# Substitutions in a nanobody directed at a ferritin family protein

The target is a ferritin family protein from Burkholderiales, possibly a single domain of it: MFQGFAARRQFRDLSEAEVLALAISSEEDDARIYASYAEQLRGPYPATAKMFDEMAGEEDGHRQLLIDRFKKRFGQVIPLIRREHVAGYYSRRPTWL

The starting binder is a nanobody of 120 residues: QVQLQESGGGLVQPGGSLRLSCTASESLSNIVYIGWYRQISGKERELVARILFKINRIDYSDSVKGRFTITRDNTKNTVYLQMNSLKRGDTAVYYCNALAITPDDLESIWGQGTQVTVSS

The predicted pose of the binder on its target:
Amino acid sequence: MFQGFAARRQFRDLSEAEVLALAISSEEDDARIYASYAEQLRGPYPATAKMFDEMAGEEDGHRQLLIDRFKKRFGQVIPLIRREHVAGYYSRRPTWL
Amino acid sequence: QVQLQESGGGLVQPGGSLRLSCTASESLSNIVYIGWYRQISGKERELVARILFKINRIDYSDSVKGRFTITRDNTKNTVYLQMNSLKRGDTAVYYCNALAITPDDLESIWGQGTQVTVSS
Repeated sequence: MFQGFAARRQFRDLSEAEVLALAISSEEDDARIYASYAEQLRGPYPATAKMFDEMAGEEDGHRQLLIDRFKKRFGQVIPLIRREHVAGYYSRRPTWL
Repeated sequence: QVQLQESGGGLVQPGGSLRLSCTASESLSNIVYIGWYRQISGKERELVARILFKINRIDYSDSVKGRFTITRDNTKNTVYLQMNSLKRGDTAVYYCNALAITPDDLESIWGQGTQVTVSS
């Protein structure tokens, strides 16, 4: 039954707050991906794992900055917009595992 | 603090092309997105195209899709709007807009605009 599914949003129709929310959720996704890489590599490739730990930290720091800015400009509630909810998005996966 | 400078407007015949430039005074890494808007005489500003830098996501209004293309050059802190197959209805003042990250807040920044006139 199709009636229970919301249509995917068009990027051009997102508000300023929703575009920023999409940026915030994308930072969160990247931080999780890099942390997962680090965990998988920690045993056999510790120098490479450290690199991904650092990348995850950088993405999380930028995410926190954007959240702080969002709250000052738009308010305390951040819309739950993720890249898979927007039309034309393609999932990004790590390429070197 | 971030400033935007548009350029590239002018007079062109129907079917012609122009390329607009929007140059930011800071790195594009300090900017969440850039959008191109236009104001047709007697109407409100309308979104033409927008790019979200984090995921390189671009979209266009239906009226320009297939004719206009956003590109960027990070080394020049510049976003371009290539406008092809121009029509009389594309005559407008074109503005670039950015949501910029500042030390304390976010700022919505507008350029001064550049006139595009499509006339035979």

The site spans a helical face and nearby loops. It offers hydrophobic residues (Phe11, Val19, Leu20, Leu22, Leu66), an acidic cluster (Glu27, Asp30, Glu59) and a basic patch (Arg69, Lys72, Arg73). Every structure and binding effect described here is predicted by computation, not measured.

Numbering is sequential along each chain and follows no antibody scheme. Substituted residues belong to the binder, and the residues they contact to the target. Each candidate is built from and compared with the baseline, the best design so far.

## 1. L99N

Leu99, in CDR3, packs against the target's Glu16. Replacing it with asparagine is predicted to weaken binding. Asn99 forms hydrogen bonds with Glu16 and Arg73, while the binder's Leu106 moves from Arg73 to Leu20. The new bonds may not repay the cost of stripping water from an amide.

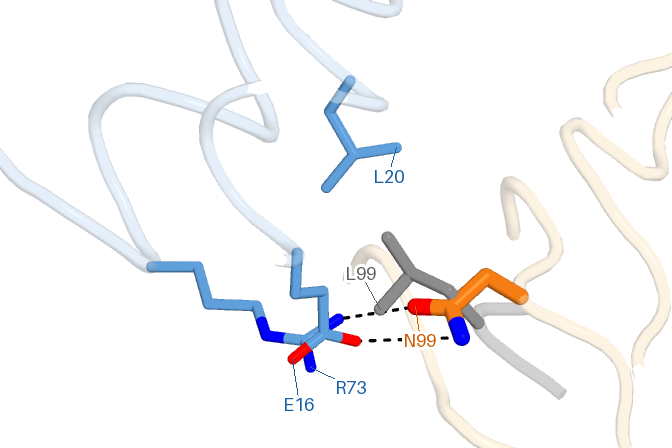
L99N beside target Glu16, Leu20 and Arg73, with the old side chain gray, the new one orange and target residues blue. The close-ups each come from a single predicted structure, whose polar contacts are dashed; the discussion ignores those that don't recur across predictions.

## 2. L99F

The same leucine, resting on Glu16, becomes phenylalanine. This candidate is far inferior by the score, and no reliable pose emerges. The rigid ring may be too bulky for the space.

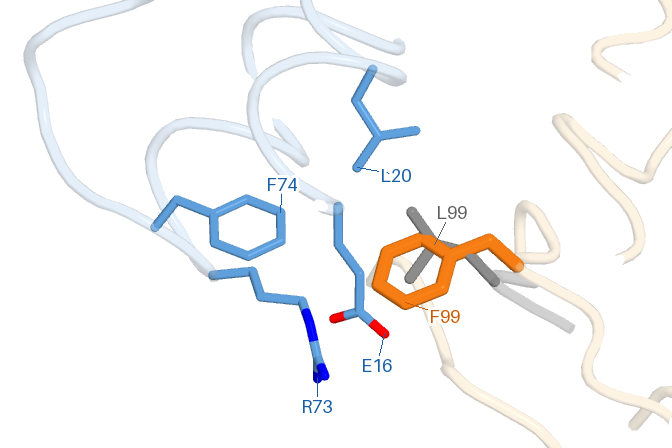
L99F with target Glu16, Leu20, Arg73 and Phe74.

## 3. I101Y

Tyrosine replaces Ile101, a CDR3 residue lying against Leu66. The substitution is predicted to be advantageous and enters the baseline. Tyr101 keeps Leu66, adds His62 and Leu65, and forms a hydrogen bond with Glu27. Elsewhere, the binder's Arg50 gains a salt bridge to target Glu16 as its Tyr33 releases that residue. Broader coverage of the helix is a plausible source of the gain.

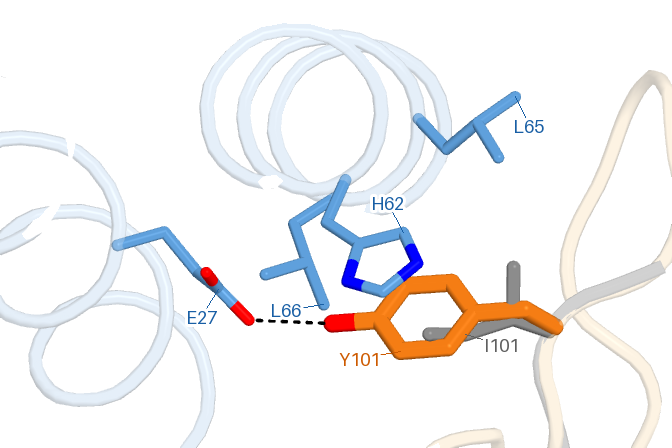
I101Y with target Glu27, His62, Leu65 and Leu66, the old binder superposed on the new pose.

## 4. K54G

Lys54, in CDR2, packs along Ser26, Glu27 and Asp30 and forms salt bridges with Glu27, Asp30 and Glu59. Changing it to glycine is predicted to weaken binding greatly. Gly54 only grazes Arg83. The acidic cluster loses its positive partner, which probably explains the result, although glycine may also loosen the loop.

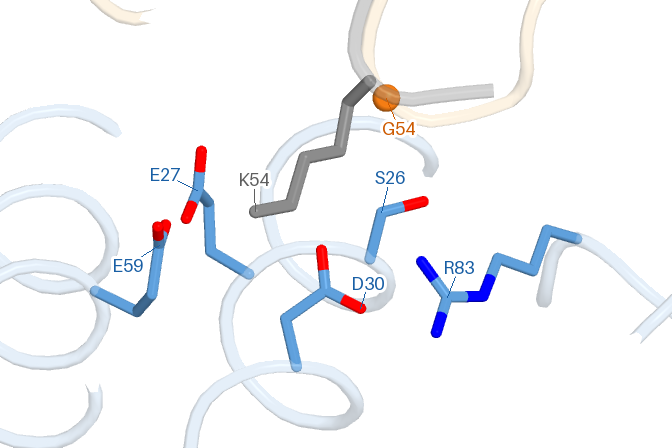
K54G with target Ser26, Glu27, Asp30, Glu59 and Arg83.

## 5. I58A

Ile58, a CDR2 residue in marginal contact with Phe11, is shortened to alanine. The candidate is superior by the score and becomes the baseline. Ala58 is equally peripheral, so the contacts do not explain the improvement.

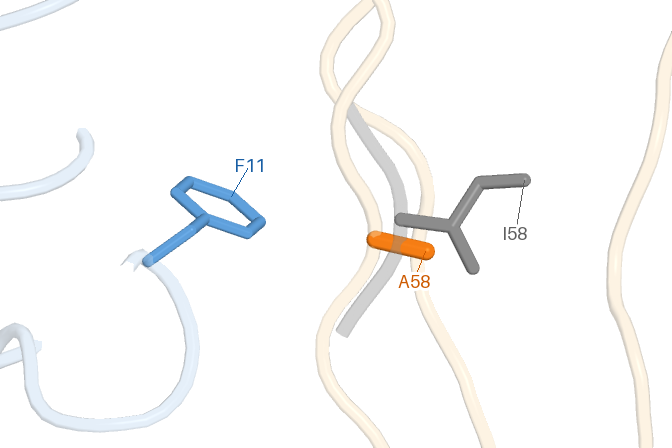
I58A near target Phe11.

## 6. R50P/R57Y/T102H

In CDR2, Arg50 pairs with Glu16, while Arg57 packs on Phe11 and Gly88 and donates a hydrogen bond to the Ala87 backbone. Thr102, in CDR3, brushes Leu65. Together, proline, tyrosine and histidine at these respective positions are predicted to be severely damaging, and the pose becomes uncertain. Proline removes a salt bridge and could distort the strand, but no single substitution can be blamed.

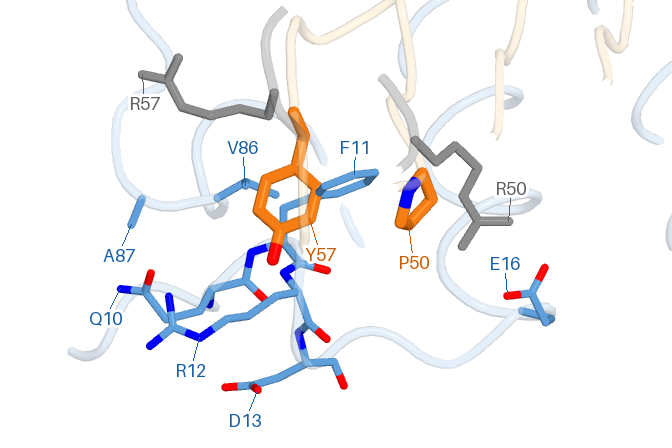
R57Y and R50P laid onto the earlier pose, with target residues including Phe11, Arg12, Glu16 and Ala87.

## 7. R57F

Arg57, with its contacts to Phe11, Ala87 and Gly88, now changes alone to phenylalanine. The prediction is weaker binding. Phe57 spreads over Phe11 and the loop from Val86 to Tyr89, but cannot supply the hydrogen bond to Ala87. In this baseline, the added packing apparently fails to offset that loss.

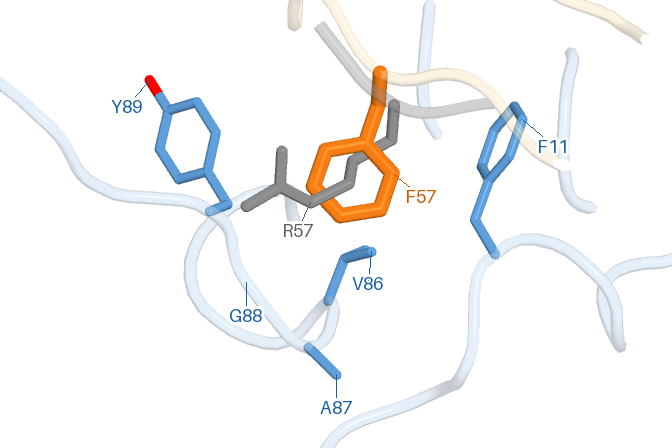
R57F with target Phe11, Val86, Ala87, Gly88 and Tyr89.

## 8. N30V/Y101R/L106I

Asn30, in CDR1, scarcely reaches His62. Tyr101 bonds to Glu27 and covers His62 and Leu66, while Leu106, also in CDR3, packs on Leu66 and Arg69 and forms a backbone hydrogen bond with the latter. Changed respectively to valine, arginine and isoleucine, they give a candidate far inferior by the score, with no dependable pose. Arginine may be unsuited to a position on Leu66 and near Arg69, though its effect is not isolated.

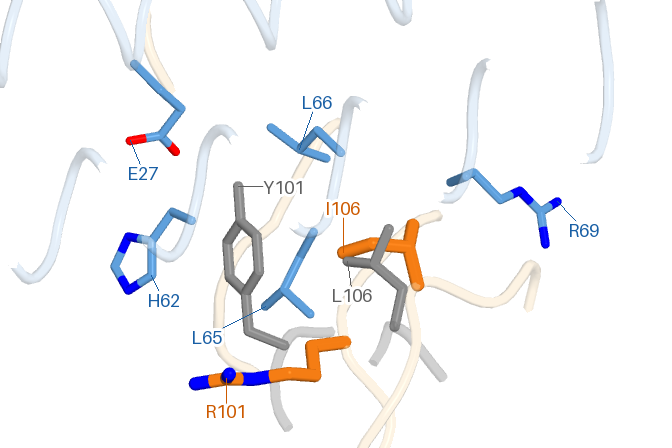
L106I and Y101R with target Glu27, His62, Leu65, Leu66 and Arg69.

## 9. R57F/D105S/L106V

Phenylalanine again replaces Arg57 beside Phe11, Ala87 and Gly88. In CDR3, serine replaces Asp105, which hardly meets Leu65, and valine replaces Leu106, which lies on Leu66 and Arg69. The combination is predicted to strengthen binding, and all three substitutions are carried forward.

The pose shifts. Phe57 packs on Phe11, Val86, Gly88 and Tyr89, Ser105 meets Lys72, and Val106 sits among Leu20, Arg69, Arg73 and Phe74. The binder's Tyr33 recovers target Glu16 as Arg50 gives it up, and Tyr101 now lies on Leu66 and Arg69 without its Glu27 bond. Since R57F alone is unfavorable, the gain presumably depends on one or both CDR3 changes, perhaps through a better seating of that loop.

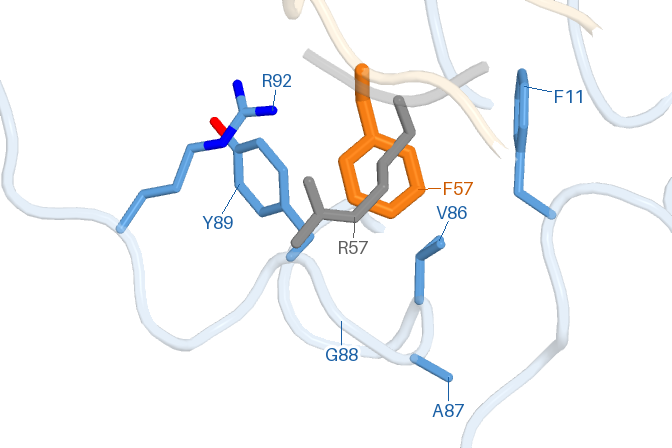
R57F with target Phe11, Val86, Ala87, Gly88, Tyr89 and Arg92.

## 10. Y101F

This substitution removes the hydroxyl from Tyr101, which packs on Leu66 and Arg69. It is predicted to be tolerated, with no clear gain, and the baseline stands. Phe101 keeps both contacts, suggesting that the ring does the work in this pose.

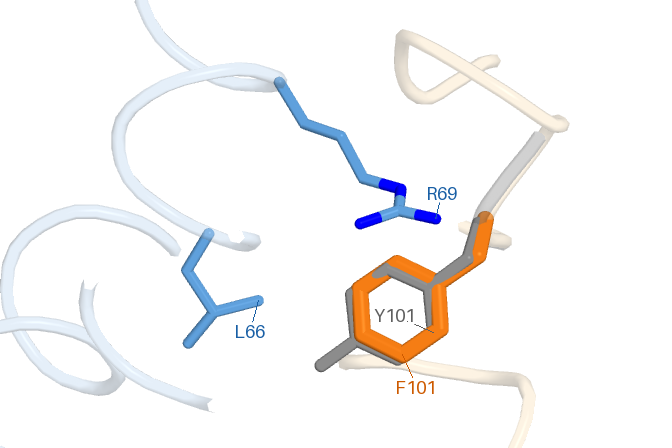
Y101F against target Leu66 and Arg69.

## 11. Y33W

Tyr33, in CDR1, packs on Glu16 and Val19 and forms a hydrogen bond with Glu16. Tryptophan here is predicted to weaken binding sharply. Trp33 retains only Val19, the pose shifts, and CDR3 loses contacts with target Lys72. The larger ring, lacking the hydroxyl, seems to displace the binder.

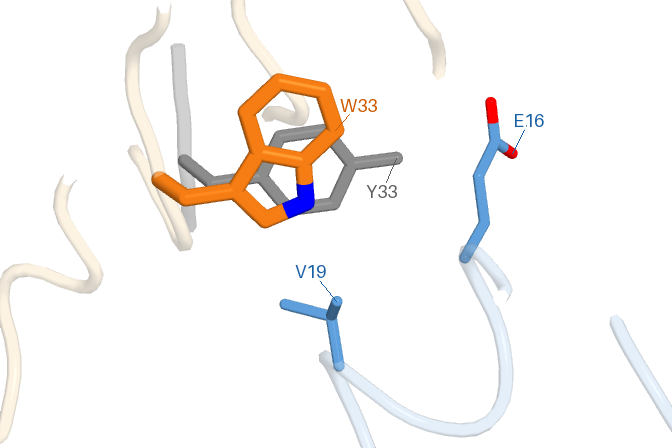
Y33W with target Glu16 and Val19.

## 12. L52F

Phenylalanine replaces Leu52, the CDR2 residue nestled among Phe11, Val19 and Leu22. By the score, the result is far inferior. Phe52 loses Leu22, and in the altered pose the binder's Val32 and Tyr33 leave target Leu20 and Glu16. This hydrophobic patch probably fits a branched leucine better than a flat ring.

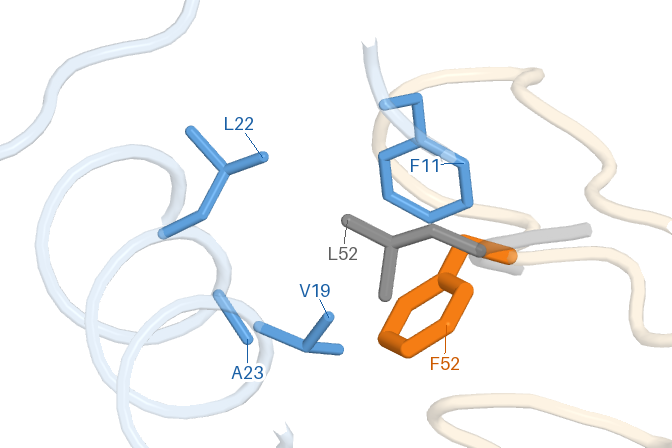
L52F with target Phe11, Val19, Leu22 and Ala23.

## 13. L99Q/Y101F/D104N

In CDR3, Leu99 now lightly touches Glu16 and Leu20, Tyr101 packs on Leu66 and Arg69, and Asp104 forms a salt bridge with Lys72. Their replacement by glutamine, phenylalanine and asparagine is predicted to be highly damaging. The binder moves: Gln99 bonds to Arg69, Phe101 lies on His62, Leu65 and Leu66, and Asn104 loses the salt bridge. Because Y101F alone is tolerated, suspicion falls on the polar residue at 99, the lost charge at 104, or the combination.

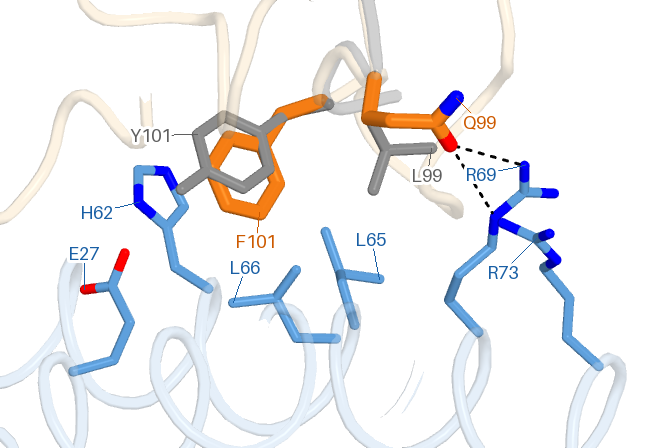
Y101F and L99Q with target Glu27, His62, Leu65, Leu66, Arg69 and Arg73, the old binder superposed on the new pose.

## 14. F57L

Phe57, which covers Phe11, Val86, Gly88 and Tyr89, becomes leucine. Predicted binding is essentially unchanged, and phenylalanine is retained. Leu57 keeps all these contacts except Tyr89, so an aromatic ring appears dispensable here.

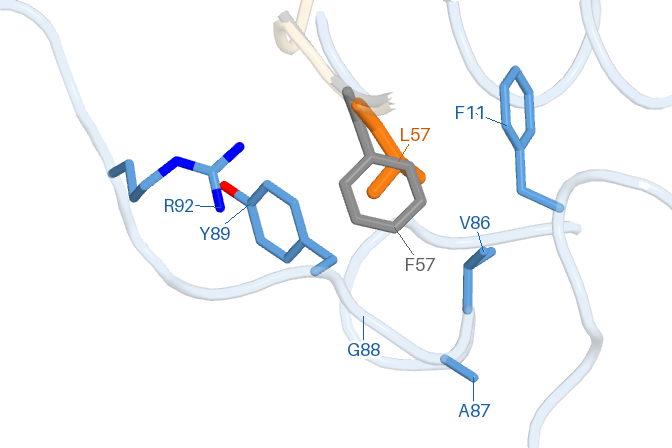
F57L with target Phe11, the Val86 to Tyr89 loop and Arg92.

## 15. V32I

Isoleucine adds one carbon to Val32, a CDR1 residue packed on Leu20. The candidate is level with the baseline by the score and is not adopted. Ile32 also reaches Leu66, but the binder's Val106 loses target Leu20 and Phe74, so the changes may cancel.

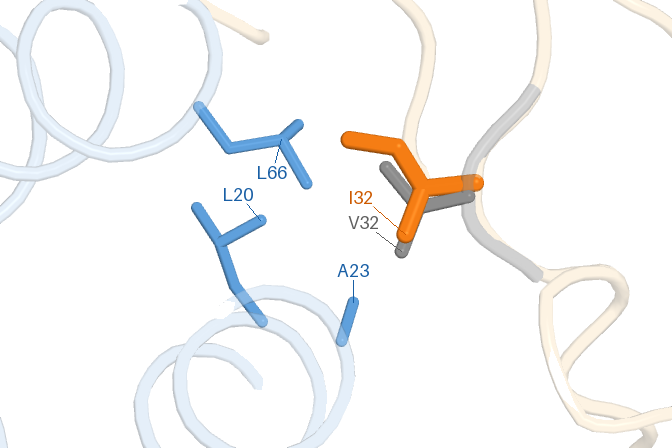
V32I with target Leu20, Ala23 and Leu66.

## 16. S105R

Ser105, lying against Lys72, is changed to arginine. The substitution is predicted to be damaging. Arg105 forms a backbone hydrogen bond with Arg69 but no longer packs on Lys72, and the binder's Val106 loses target Phe74. A long, positive side chain is probably unwelcome beside this basic patch.

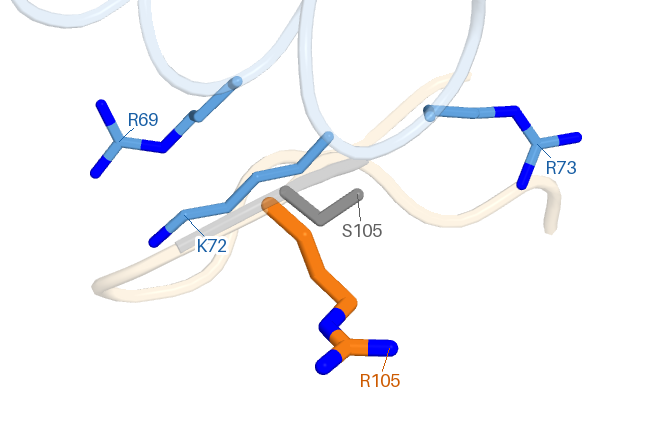
S105R with target Arg69, Lys72 and Arg73.

## 17. P103M

Methionine replaces Pro103, a CDR3 residue that only skims Arg69. The change is predicted to be tolerated without benefit, leaving the baseline as it is. Met103 makes just as little contact, consistent with a position at the interface's edge.

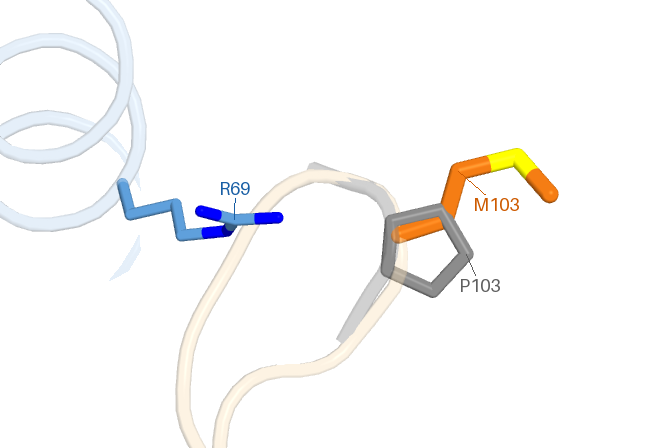
P103M near target Arg69.

## The final design and what the target favors

The best design is candidate 9, carrying R57F/I58A/I101Y/D105S/L106V. It is far superior to the start by the score, and its interface is predicted with confidence.

Its sequence is: QVQLQESGGGLVQPGGSLRLSCTASESLSNIVYIGWYRQISGKERELVARILFKINFADYSDSVKGRFTITRDNTKNTVYLQMNSLKRGDTAVYYCNALAYTPDSVESIWGQGTQVTVSS

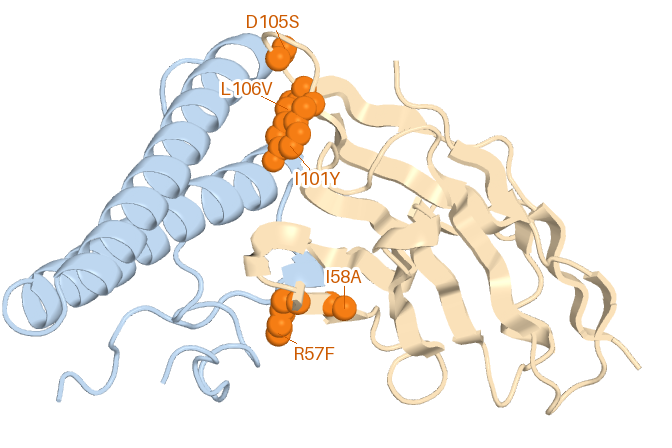
The final complex, with the target pale blue, the binder pale orange and side chains that differ from the start shown as orange spheres.

The predictions favor keeping three binder residues in particular: a positive Lys54 for the target's Glu27, Asp30 and Glu59, an aliphatic Leu52 among Phe11, Val19 and Leu22, and Tyr33 bonded to Glu16. The binder's Arg50, Asp59 and Asp62 also hold the target's Phe11 and Arg12 region, though none is tested alone.

In CDR3, the models prefer leucine at 99 and an aromatic ring at 101 over target Leu66. The smaller Ser105 and Val106 are favored as a set with Phe57, for which leucine then serves equally well. Asp104 complements target Lys72, although its own contribution is unresolved. Alanine is preferred to isoleucine at 58 for no evident reason, and positions 32 and 103 allow some variation.

The predictions argue against tryptophan at 33, phenylalanine at 52 or 99, asparagine at 99, removal of the lysine at 54, and arginine at 105 beside the target's basic patch. Added contacts alone are a poor guide, and side chains that match the local shape and charge generally fare best.